Side-chain changes in a minibinder against fungal prefoldin subunit 2

The starting design was a helical minibinder of 69 residues that laid its second and third helices against fungal prefoldin subunit 2, meeting both a long helix and the neighboring strands of the target. All structures and effects on binding described here came from computer prediction and are at best plausible estimates, with no measurement behind them.

Target sequence: MSSAATQKPAQAAGQKRQLSEQEAAQLYQSRRSELQGIASKIGELEGEADEHKLVIDTLTEASKADPDRKCFRLIGGVLVERTVKEVLPALQTNLEGLKQILETLLKQYKQKESELQDFQREYAN

Starting binder sequence: MTVAEMKKIVEEEMKKVEDDPEAKKALEKLLEVLKKREKRGGSDEELSPRSIQLMMTLILAIAAARKRQ

This is the structural model for those sequences.
């Protein structure tokens, strides 16, 4: 068993060489797939944020004239009559949540993109 | 409900409010949002239940405002 100690340097060098080649290819592909997924999710959530902004802005103006103005919510596939005053806080909370998720995804995208660029440099030697 | 079907509903509502610039402007903005969705996923893509709820909420609020005048 202690004779394996004199072979550790050669095994370590061979292990590192094999690891970087095969793992590099797998890691690169995995990171590219992840970036594509994040970009797709960002676009989807930007669309929902735009929809929320439009409705919130319009209902906010309507509520200045009539705070008890009626509107509807979809609950379990049924439109339920509510007041604008009841609906606005929920929509504003949803929009803020969307904005925070978007901010996190954008930071993750930029960071993973930078890491992939650094990885490419190391892989090319 | 598809993006195309919602666009049709919005366009029909715009005809009902052609004499109300504020209502018309709001519906034009909704149509712009729908066109942006169409570019992303096509006119036959289905809208999520949440998107339908938001858009119908806006359309019905505009309709209620006109009745009170």
């Amino acid at each position: 068993m202690s004779s394996a100690a004199t072979q550790k340097p050669a095994q370590a060098a061979g292990q590192k060489r094999q690891l970087s080649e095969q793992e590099a290819a797998q890691l690169y592909q995995s990171r590219r797939s992840e970036l594509q997924g994040i970009a797709s999710k960002i676009g989807e959530l930007e669309g929902e944020a735009d929809e929320h902004k439009l409705v919130i802005d319009t209902l906010t103006e309507a509520s200045k004239a009539d705070p008890d103005r009626k509107c509807f919510r979809l609950i379990g596939g049924v439109l339920v009559e509510r007041t604008v005053k009841e609906v606005l806080p929920a929509l504003q909370t949803n929009l803020e949540g969307l904005k925070q998720i978007l901010e996190t995804l954008l930071k993750q995208y930029k960071q993973k993109e930078s890491e992939l660029q650094d990885f490419q440099r190391e892989y090319a030697n | 409900m598809t993006v195309a079907e919602m666009k049709k509903i919005v366009e029909e509502e715009m005809k009902k409010v052609e004499d109300d610039p504020e209502a018309k402007k709001a519906l034009e903005k909704l149509l712009e949002v729908l066109k942006k969705r169409e570019k992303r996923g096509g006119s036959d893509e289905e809208l999520s239940p949440r998107s339908i709820q938001l858009m119908m909420t806006l359309i019905l609020a505009i309709a209620a405002a006109r009745k009170r005048q």

From the binder's second helix, Lys29 and Leu30 rested against target Leu54, while Lys36 and Arg37 formed salt bridges with target Asp50 and Glu51, respectively. In the third helix, binder Ser51, Leu54 and Met55 gathered around target Glu51, and binder Leu58 lay against target Leu54 and Thr58. Binder Gln53, Thr57 and Leu60 met the strand running from target Phe72 to Leu74, and binder Arg68 paired with target Asp66. Each candidate was made from the best design so far, termed the incumbent, and compared with it. All changes were to the binder.

The first candidate changed Leu60 to Tyr in the third helix, which was predicted to be tolerated, with no real gain. Tyrosine lay against target Phe72 just as leucine had, so the aromatic ring found no new partner. Elsewhere, binder Arg50 gained a salt bridge with target Glu48, while contacts with target Leu74 and Glu51 were lost. Leu60 was retained.

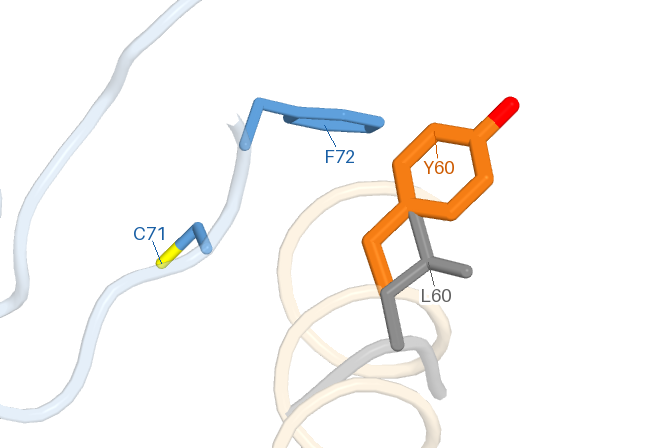
Leu60 to Tyr beside target Cys71 and Phe72, with the old side chain in gray, the new one in orange and target residues in blue. Each close-up shows one of several predicted models, with close polar atoms joined by dashes; the text counts only contacts that most of the models share.

Ala26 to Gln and Leu30 to Phe in the second helix, together with Gln53 to Met in the third, were predicted to diminish binding. Ala26 had grazed target Leu54 and Thr58, Leu30 had rested on target Leu54, and Gln53 had lain along target Arg73 and Leu74. The altered binder could not be placed reliably, so its contacts offered no explanation, and all three changes were dropped.

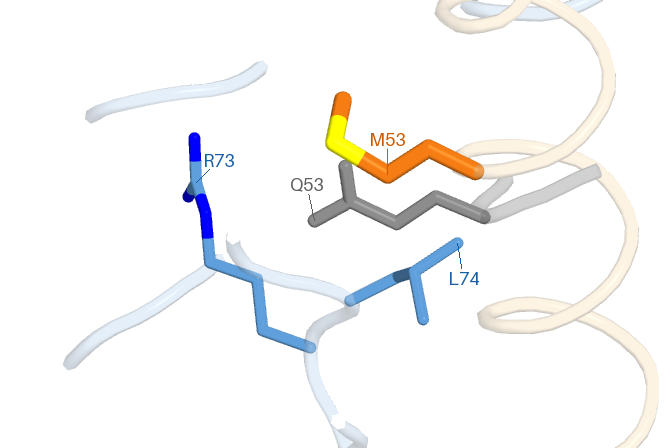
Gln53 to Met, shown with target Arg73 and Leu74.

Changing Ala64 to Glu, late in the third helix, left the expected affinity about the same. Alanine had no consistent partner, and glutamate only brushed target Lys70 and Phe72, forming no salt bridge with the lysine. The pairing of binder Arg50 with target Glu48 appeared again, but the incumbent stood.

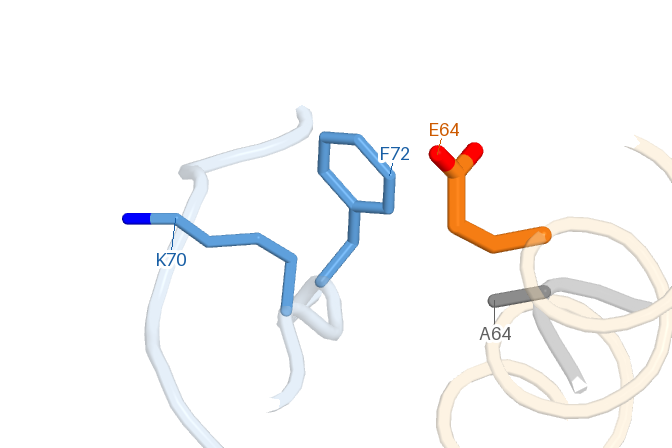
Ala64 to Glu, shown with target Lys70 and Phe72.

A candidate combining Ala26 to Asp, Arg37 to Val, Ser48 to Glu and Arg68 to Asn was far less likely to bind, by the model, and was discarded. No dependable arrangement of the complex emerged. The changes removed the arginines that had paired with target Glu51 and Asp66, and put acids near target Glu61 and, from the loop position 48, target Glu48. Moving toward negative charge against an acidic surface may have been costly, though no single change could be blamed.

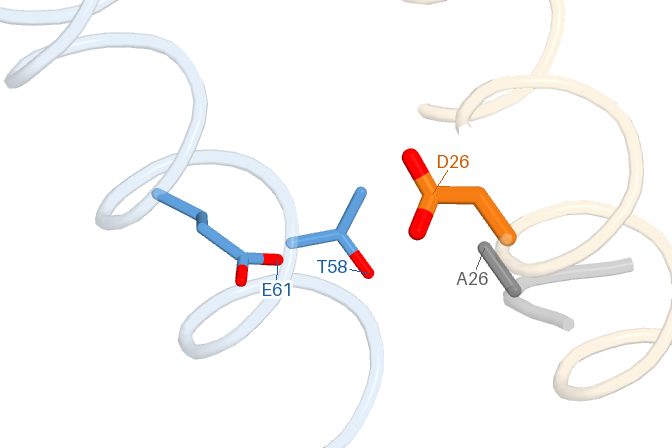
Ala26 to Asp, shown with target Thr58 and Glu61.

On its own, Arg68 to Asn was predicted to make little difference to binding. The salt bridge with target Asp66 disappeared, and asparagine found no lasting contact in its place. This ion pair at the end of the third helix therefore seemed dispensable, as exposed salt bridges often are, and its loss alone could not account for the preceding result. The incumbent kept Arg68.

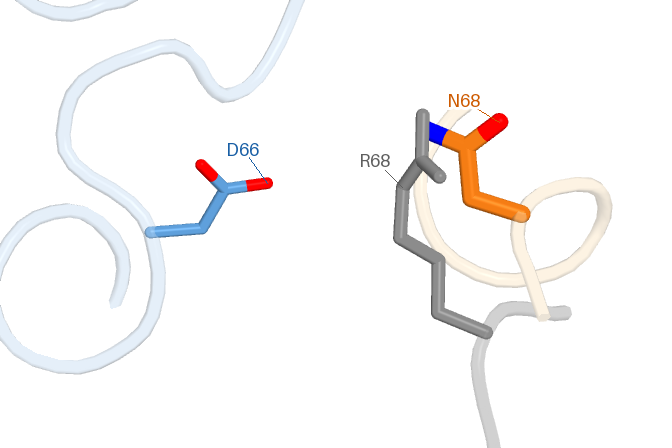
Arg68 to Asn, shown with target Asp66.

Leu30 to Phe, this time alone, was expected to reduce affinity and was not kept. Leucine had made a nonpolar contact with target Leu54, whereas the phenylalanine variant had no trustworthy position on the target. A rigid ring may have been too bulky for this spot, and it could have contributed to the earlier result with three changes.

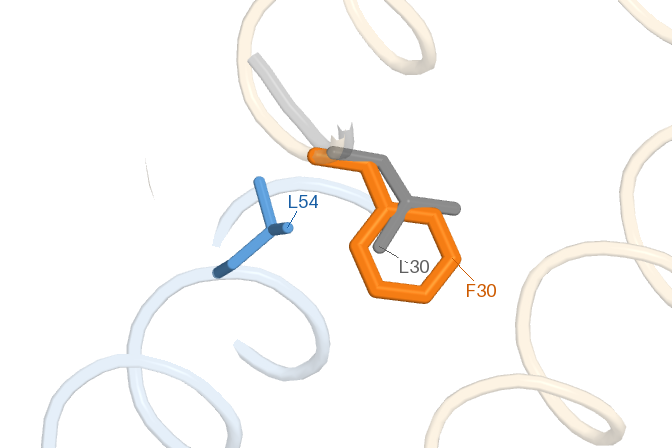
Leu30 to Phe, shown with target Leu54.

Replacing Arg37 with Ile in the second helix was predicted to be damaging. Arginine had reached across to form a salt bridge with target Glu51, and with isoleucine the model no longer settled on a binding arrangement. A short, branched side chain plausibly offered neither the charge nor the reach to engage this part of the target helix. Arg37 stayed.

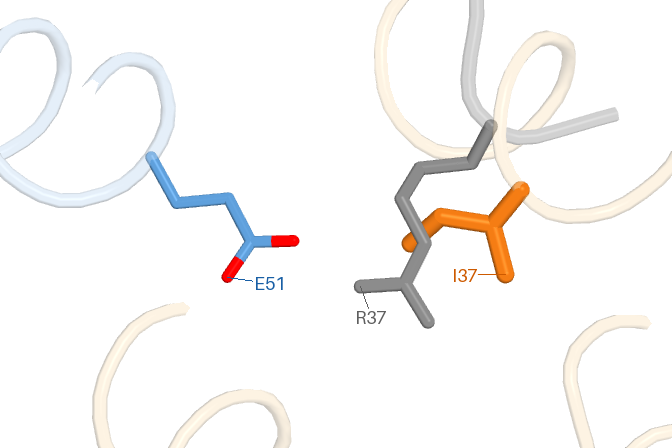
Arg37 to Ile, shown with target Glu51.

Arg40 to Leu, Leu54 to Phe and Ala61 to Asp together gave a candidate that was far inferior by the score. In the incumbent, Arg40 of the second helix had skimmed target Gly43 and Gly47. In the third helix, Leu54 had sat against target Glu51 and His52, and Ala61 had just reached target Leu59 and Arg69. The new complex was too uncertain to interpret. Crowding at position 54 and a charge beside target Leu59 were both possible causes, and the set was rejected.

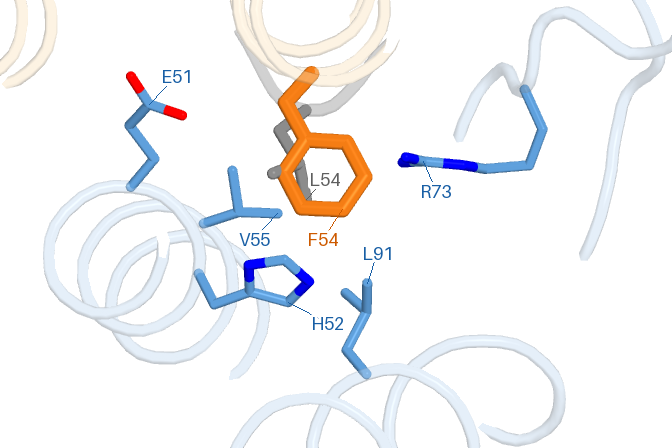
Binder Leu54 to Phe, shown with target Glu51, His52, Val55, Arg73 and Leu91.

Ala26 to Lys was predicted to boost binding. Where alanine had only grazed the target helix, lysine laid its chain against target Thr58 and formed a salt bridge with target Glu61. Binder Arg40 also gained a hydrogen bond to the backbone of target Gly43. Length and positive charge together probably suited this site, a combination that neither glutamine nor aspartate had supplied in the earlier mixed candidates. This design became the incumbent.

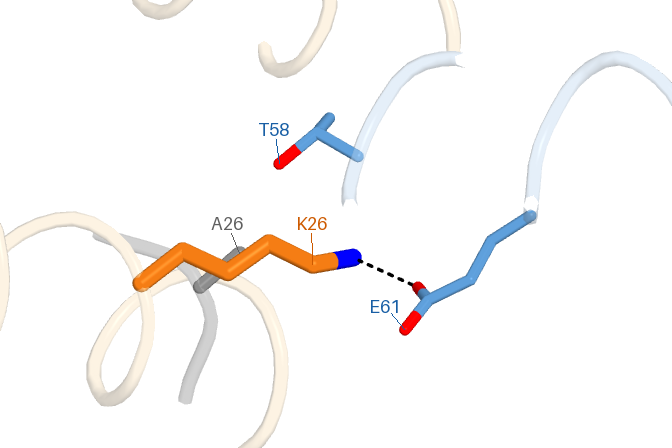
Ala26 to Lys, shown with target Thr58 and Glu61.

The next candidate carried Val33 to Ile, Arg37 to Phe, Met55 to Ile and Leu60 to Ile, and the model rated it more likely to bind. In the second helix, Ile33 extended valine's contact with target Glu51 to Asp50 as well. Phe37 gave up the salt bridge but lay against target Gly47 and Glu51, where the glycine's lack of a side chain may have left room for a flat ring. In the third helix, Ile55 met target Glu51 more weakly than methionine had, while Ile60 firmed up what had become a marginal contact with target Phe72. Binder Lys26 added a hydrogen bond to target Thr58, and binder Arg50 lost contact with target His52. All four changes were carried forward, with their separate contributions unresolved. Position 37 evidently could do without a charge in this setting.

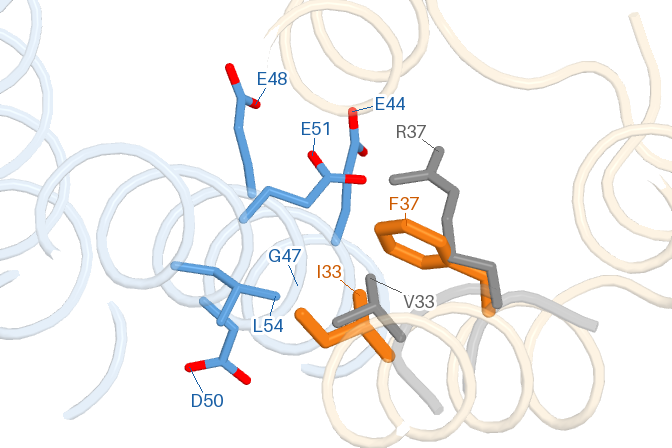
Val33 to Ile and Arg37 to Phe, shown with target Glu44, Gly47, Glu48, Asp50, Glu51 and Leu54.

Combining Leu30 to Phe, Ile33 to Met, Ala64 to Tyr and Arg68 to Ala was expected to reduce affinity sharply. Beforehand, Leu30 had lightly met target Leu54, Ile33 had covered target Asp50 and Glu51, Ala64 had brushed target Arg69, and Arg68 had lain against that arginine while pairing with target Asp66. Afterward, no convincing complex was found. Phe30 was a suspect, having been unfavorable alone, but the other changes could have added to the loss. None was kept.

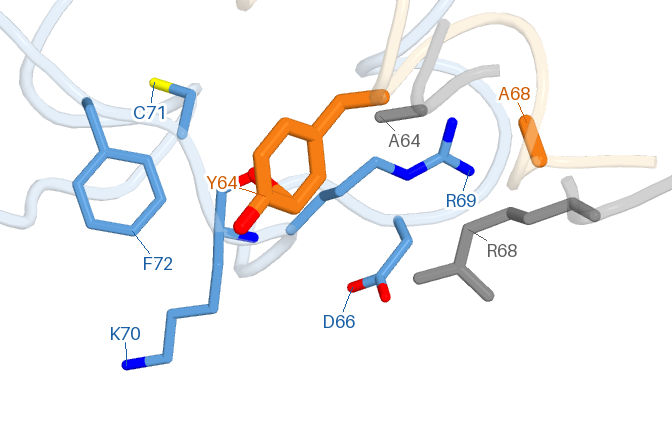
Ala64 to Tyr and Arg68 to Ala, shown with target Asp66, Arg69, Lys70, Cys71 and Phe72.

The single change of Ala61 to Phe was predicted to be advantageous. Alanine had scarcely reached target Thr58 and Leu59. The ring nestled against both, and against target Ala62, Arg69 and Cys71, spanning the helix, a loop and a strand. It appeared to fill a largely nonpolar hollow that alanine had left open and that aspartate would have suited poorly. Binder Ile33 and Ile55 also gained contact with target Leu54 and Glu51, respectively, and binder Ser48 formed a hydrogen bond with target Glu48. Phe61 was adopted.

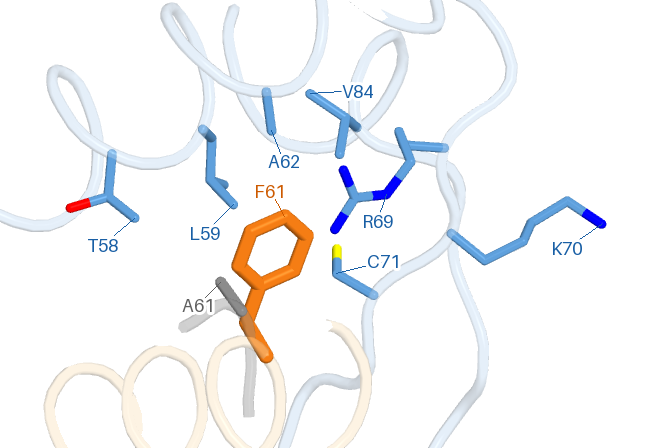
Ala61 to Phe, shown with target Thr58, Leu59, Ala62, Arg69, Lys70, Cys71 and Val84.

With binder Leu54 changed to Met, predicted binding was essentially unchanged. Leucine had contacted target Glu51, His52 and Val55. The longer, flexible methionine kept His52 and Val55 but exchanged Glu51 for target Leu91, apparently an even trade. Binder Arg68 also lost its contact with target Arg69. The incumbent remained.

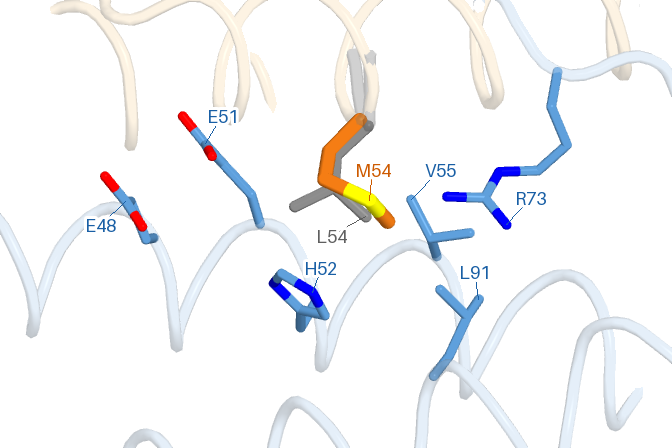
Binder Leu54 to Met, shown with target Glu48, Glu51, His52, Val55, Arg73 and Leu91.

Changing the same Leu54 to Val was expected to enhance affinity. Valine kept leucine's contacts with target Glu51, His52 and Val55, and binder Leu58 now reached target Val55 too, although binder Ile33 drew away from target Leu54. The smaller side chain may have let the third helix seat more snugly, which would also fit the lack of benefit from methionine and the poor showing of the candidate containing phenylalanine here. Val54 passed into the incumbent.

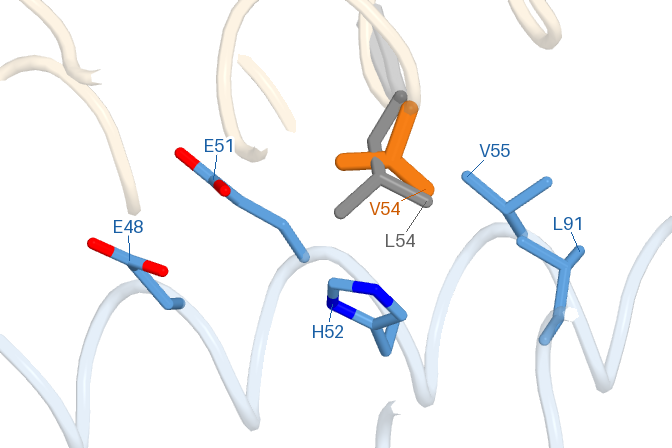
Binder Leu54 to Val, shown with target Glu48, Glu51, His52, Val55 and Leu91.

Phe37 to Arg, Glu45 to His and Thr57 to Ile together proved superior by the score. Phe37 had spread across target Glu44, Gly47, Glu48 and Glu51. The restored arginine stayed against Gly47 and formed salt bridges with both Glu44 and Glu51. In the loop, Glu45 had lacked a stable partner, whereas His45 made a hydrogen bond to target Glu44 and removed a negative charge near the acidic patch. In the third helix, Thr57 had by now only loose contacts, and Ile57 settled against target Val55 and Arg73. Binder Ile33 regained target Leu54, while binder Gln53 lost a hydrogen bond to the backbone of target Leu74. Better charge matching and added nonpolar contact could both have helped, and the three changes were kept as a group.

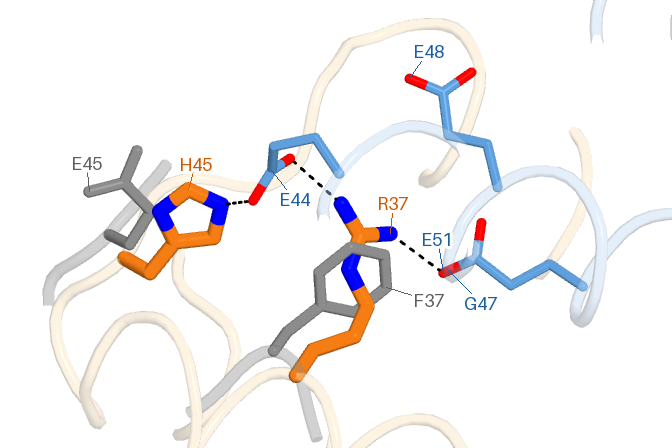
Phe37 to Arg and Glu45 to His, shown with target Glu44, Gly47, Glu48 and Glu51.

Leu30 to Thr, Val54 to Asp and Phe61 to Met were jointly predicted to diminish binding greatly. Thr30 kept only a trace of leucine's contact with target Leu54. Asp54 retained valine's neighbors and made a hydrogen bond to target His52, but set a negative charge close to target Glu51. Met61 still met target Leu59, Arg69 and Cys71, yet no longer covered Thr58 and Ala62. The salt bridge from binder Arg37 to target Glu44 was among further losses, despite new contacts from binder Ile52 and Gln53 to target Leu74. Repulsion and thinner nonpolar contact probably outweighed the gains, and the incumbent was retained.

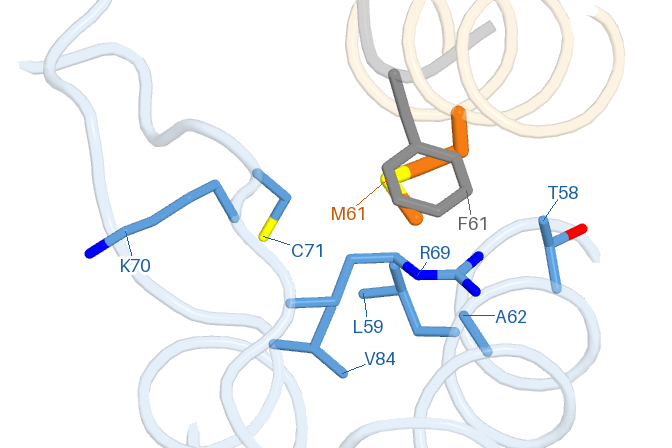
Phe61 to Met, shown with target Thr58, Leu59, Ala62, Arg69, Lys70, Cys71 and Val84.

The best design overall thus carried Lys26, Ile33, His45, Val54, Ile55, Ile57, Ile60 and Phe61, with position 37 back at its original arginine. It was far more likely to bind than the starting design, by the model, and its interface was predicted with confidence.

Final binder sequence: MTVAEMKKIVEEEMKKVEDDPEAKKKLEKLLEILKKREKRGGSDHELSPRSIQVIMILIIFIAAARKRQ

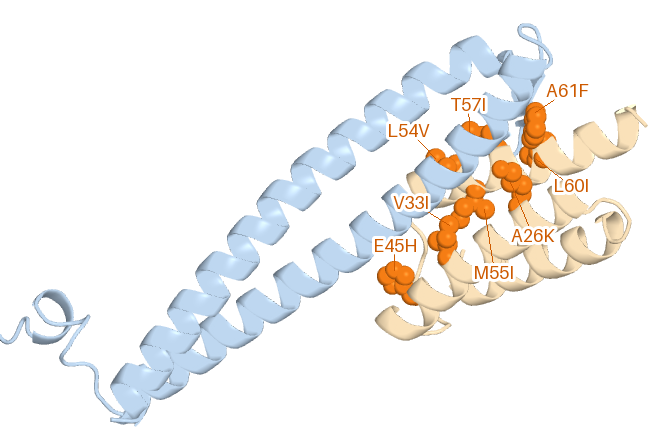
The whole final complex, with the target in pale blue, the binder in pale orange and side chains that differ from the start as orange spheres.

Taken together, the predictions favored a closely fitted nonpolar core flanked by basic and polar groups. The clearest preferences were for phenylalanine at binder position 61, between target Leu59 and Cys71, a small nonpolar valine at 54, against target His52 and Val55, and lysine at 26, reaching target Glu61. Binder Leu30, Ile33 and Leu58 covered target Leu54, while Ile57 and Ile60 met target Arg73 and Phe72, although the isoleucines were never tested singly. The acidic patch of target Glu44, Glu48 and Glu51 was served by binder Arg37, His45, Ser48, Arg50 and Ser51, with position 37 apparently needing reach, as supplied by arginine or phenylalanine. The predictions argued against phenylalanine at binder position 30 and isoleucine at 37 and, on evidence from combined changes only, against acids at 26, 48, 54 or 61. Tyrosine at 60, glutamate at 64 and the salt bridge from Arg68 made little predicted difference.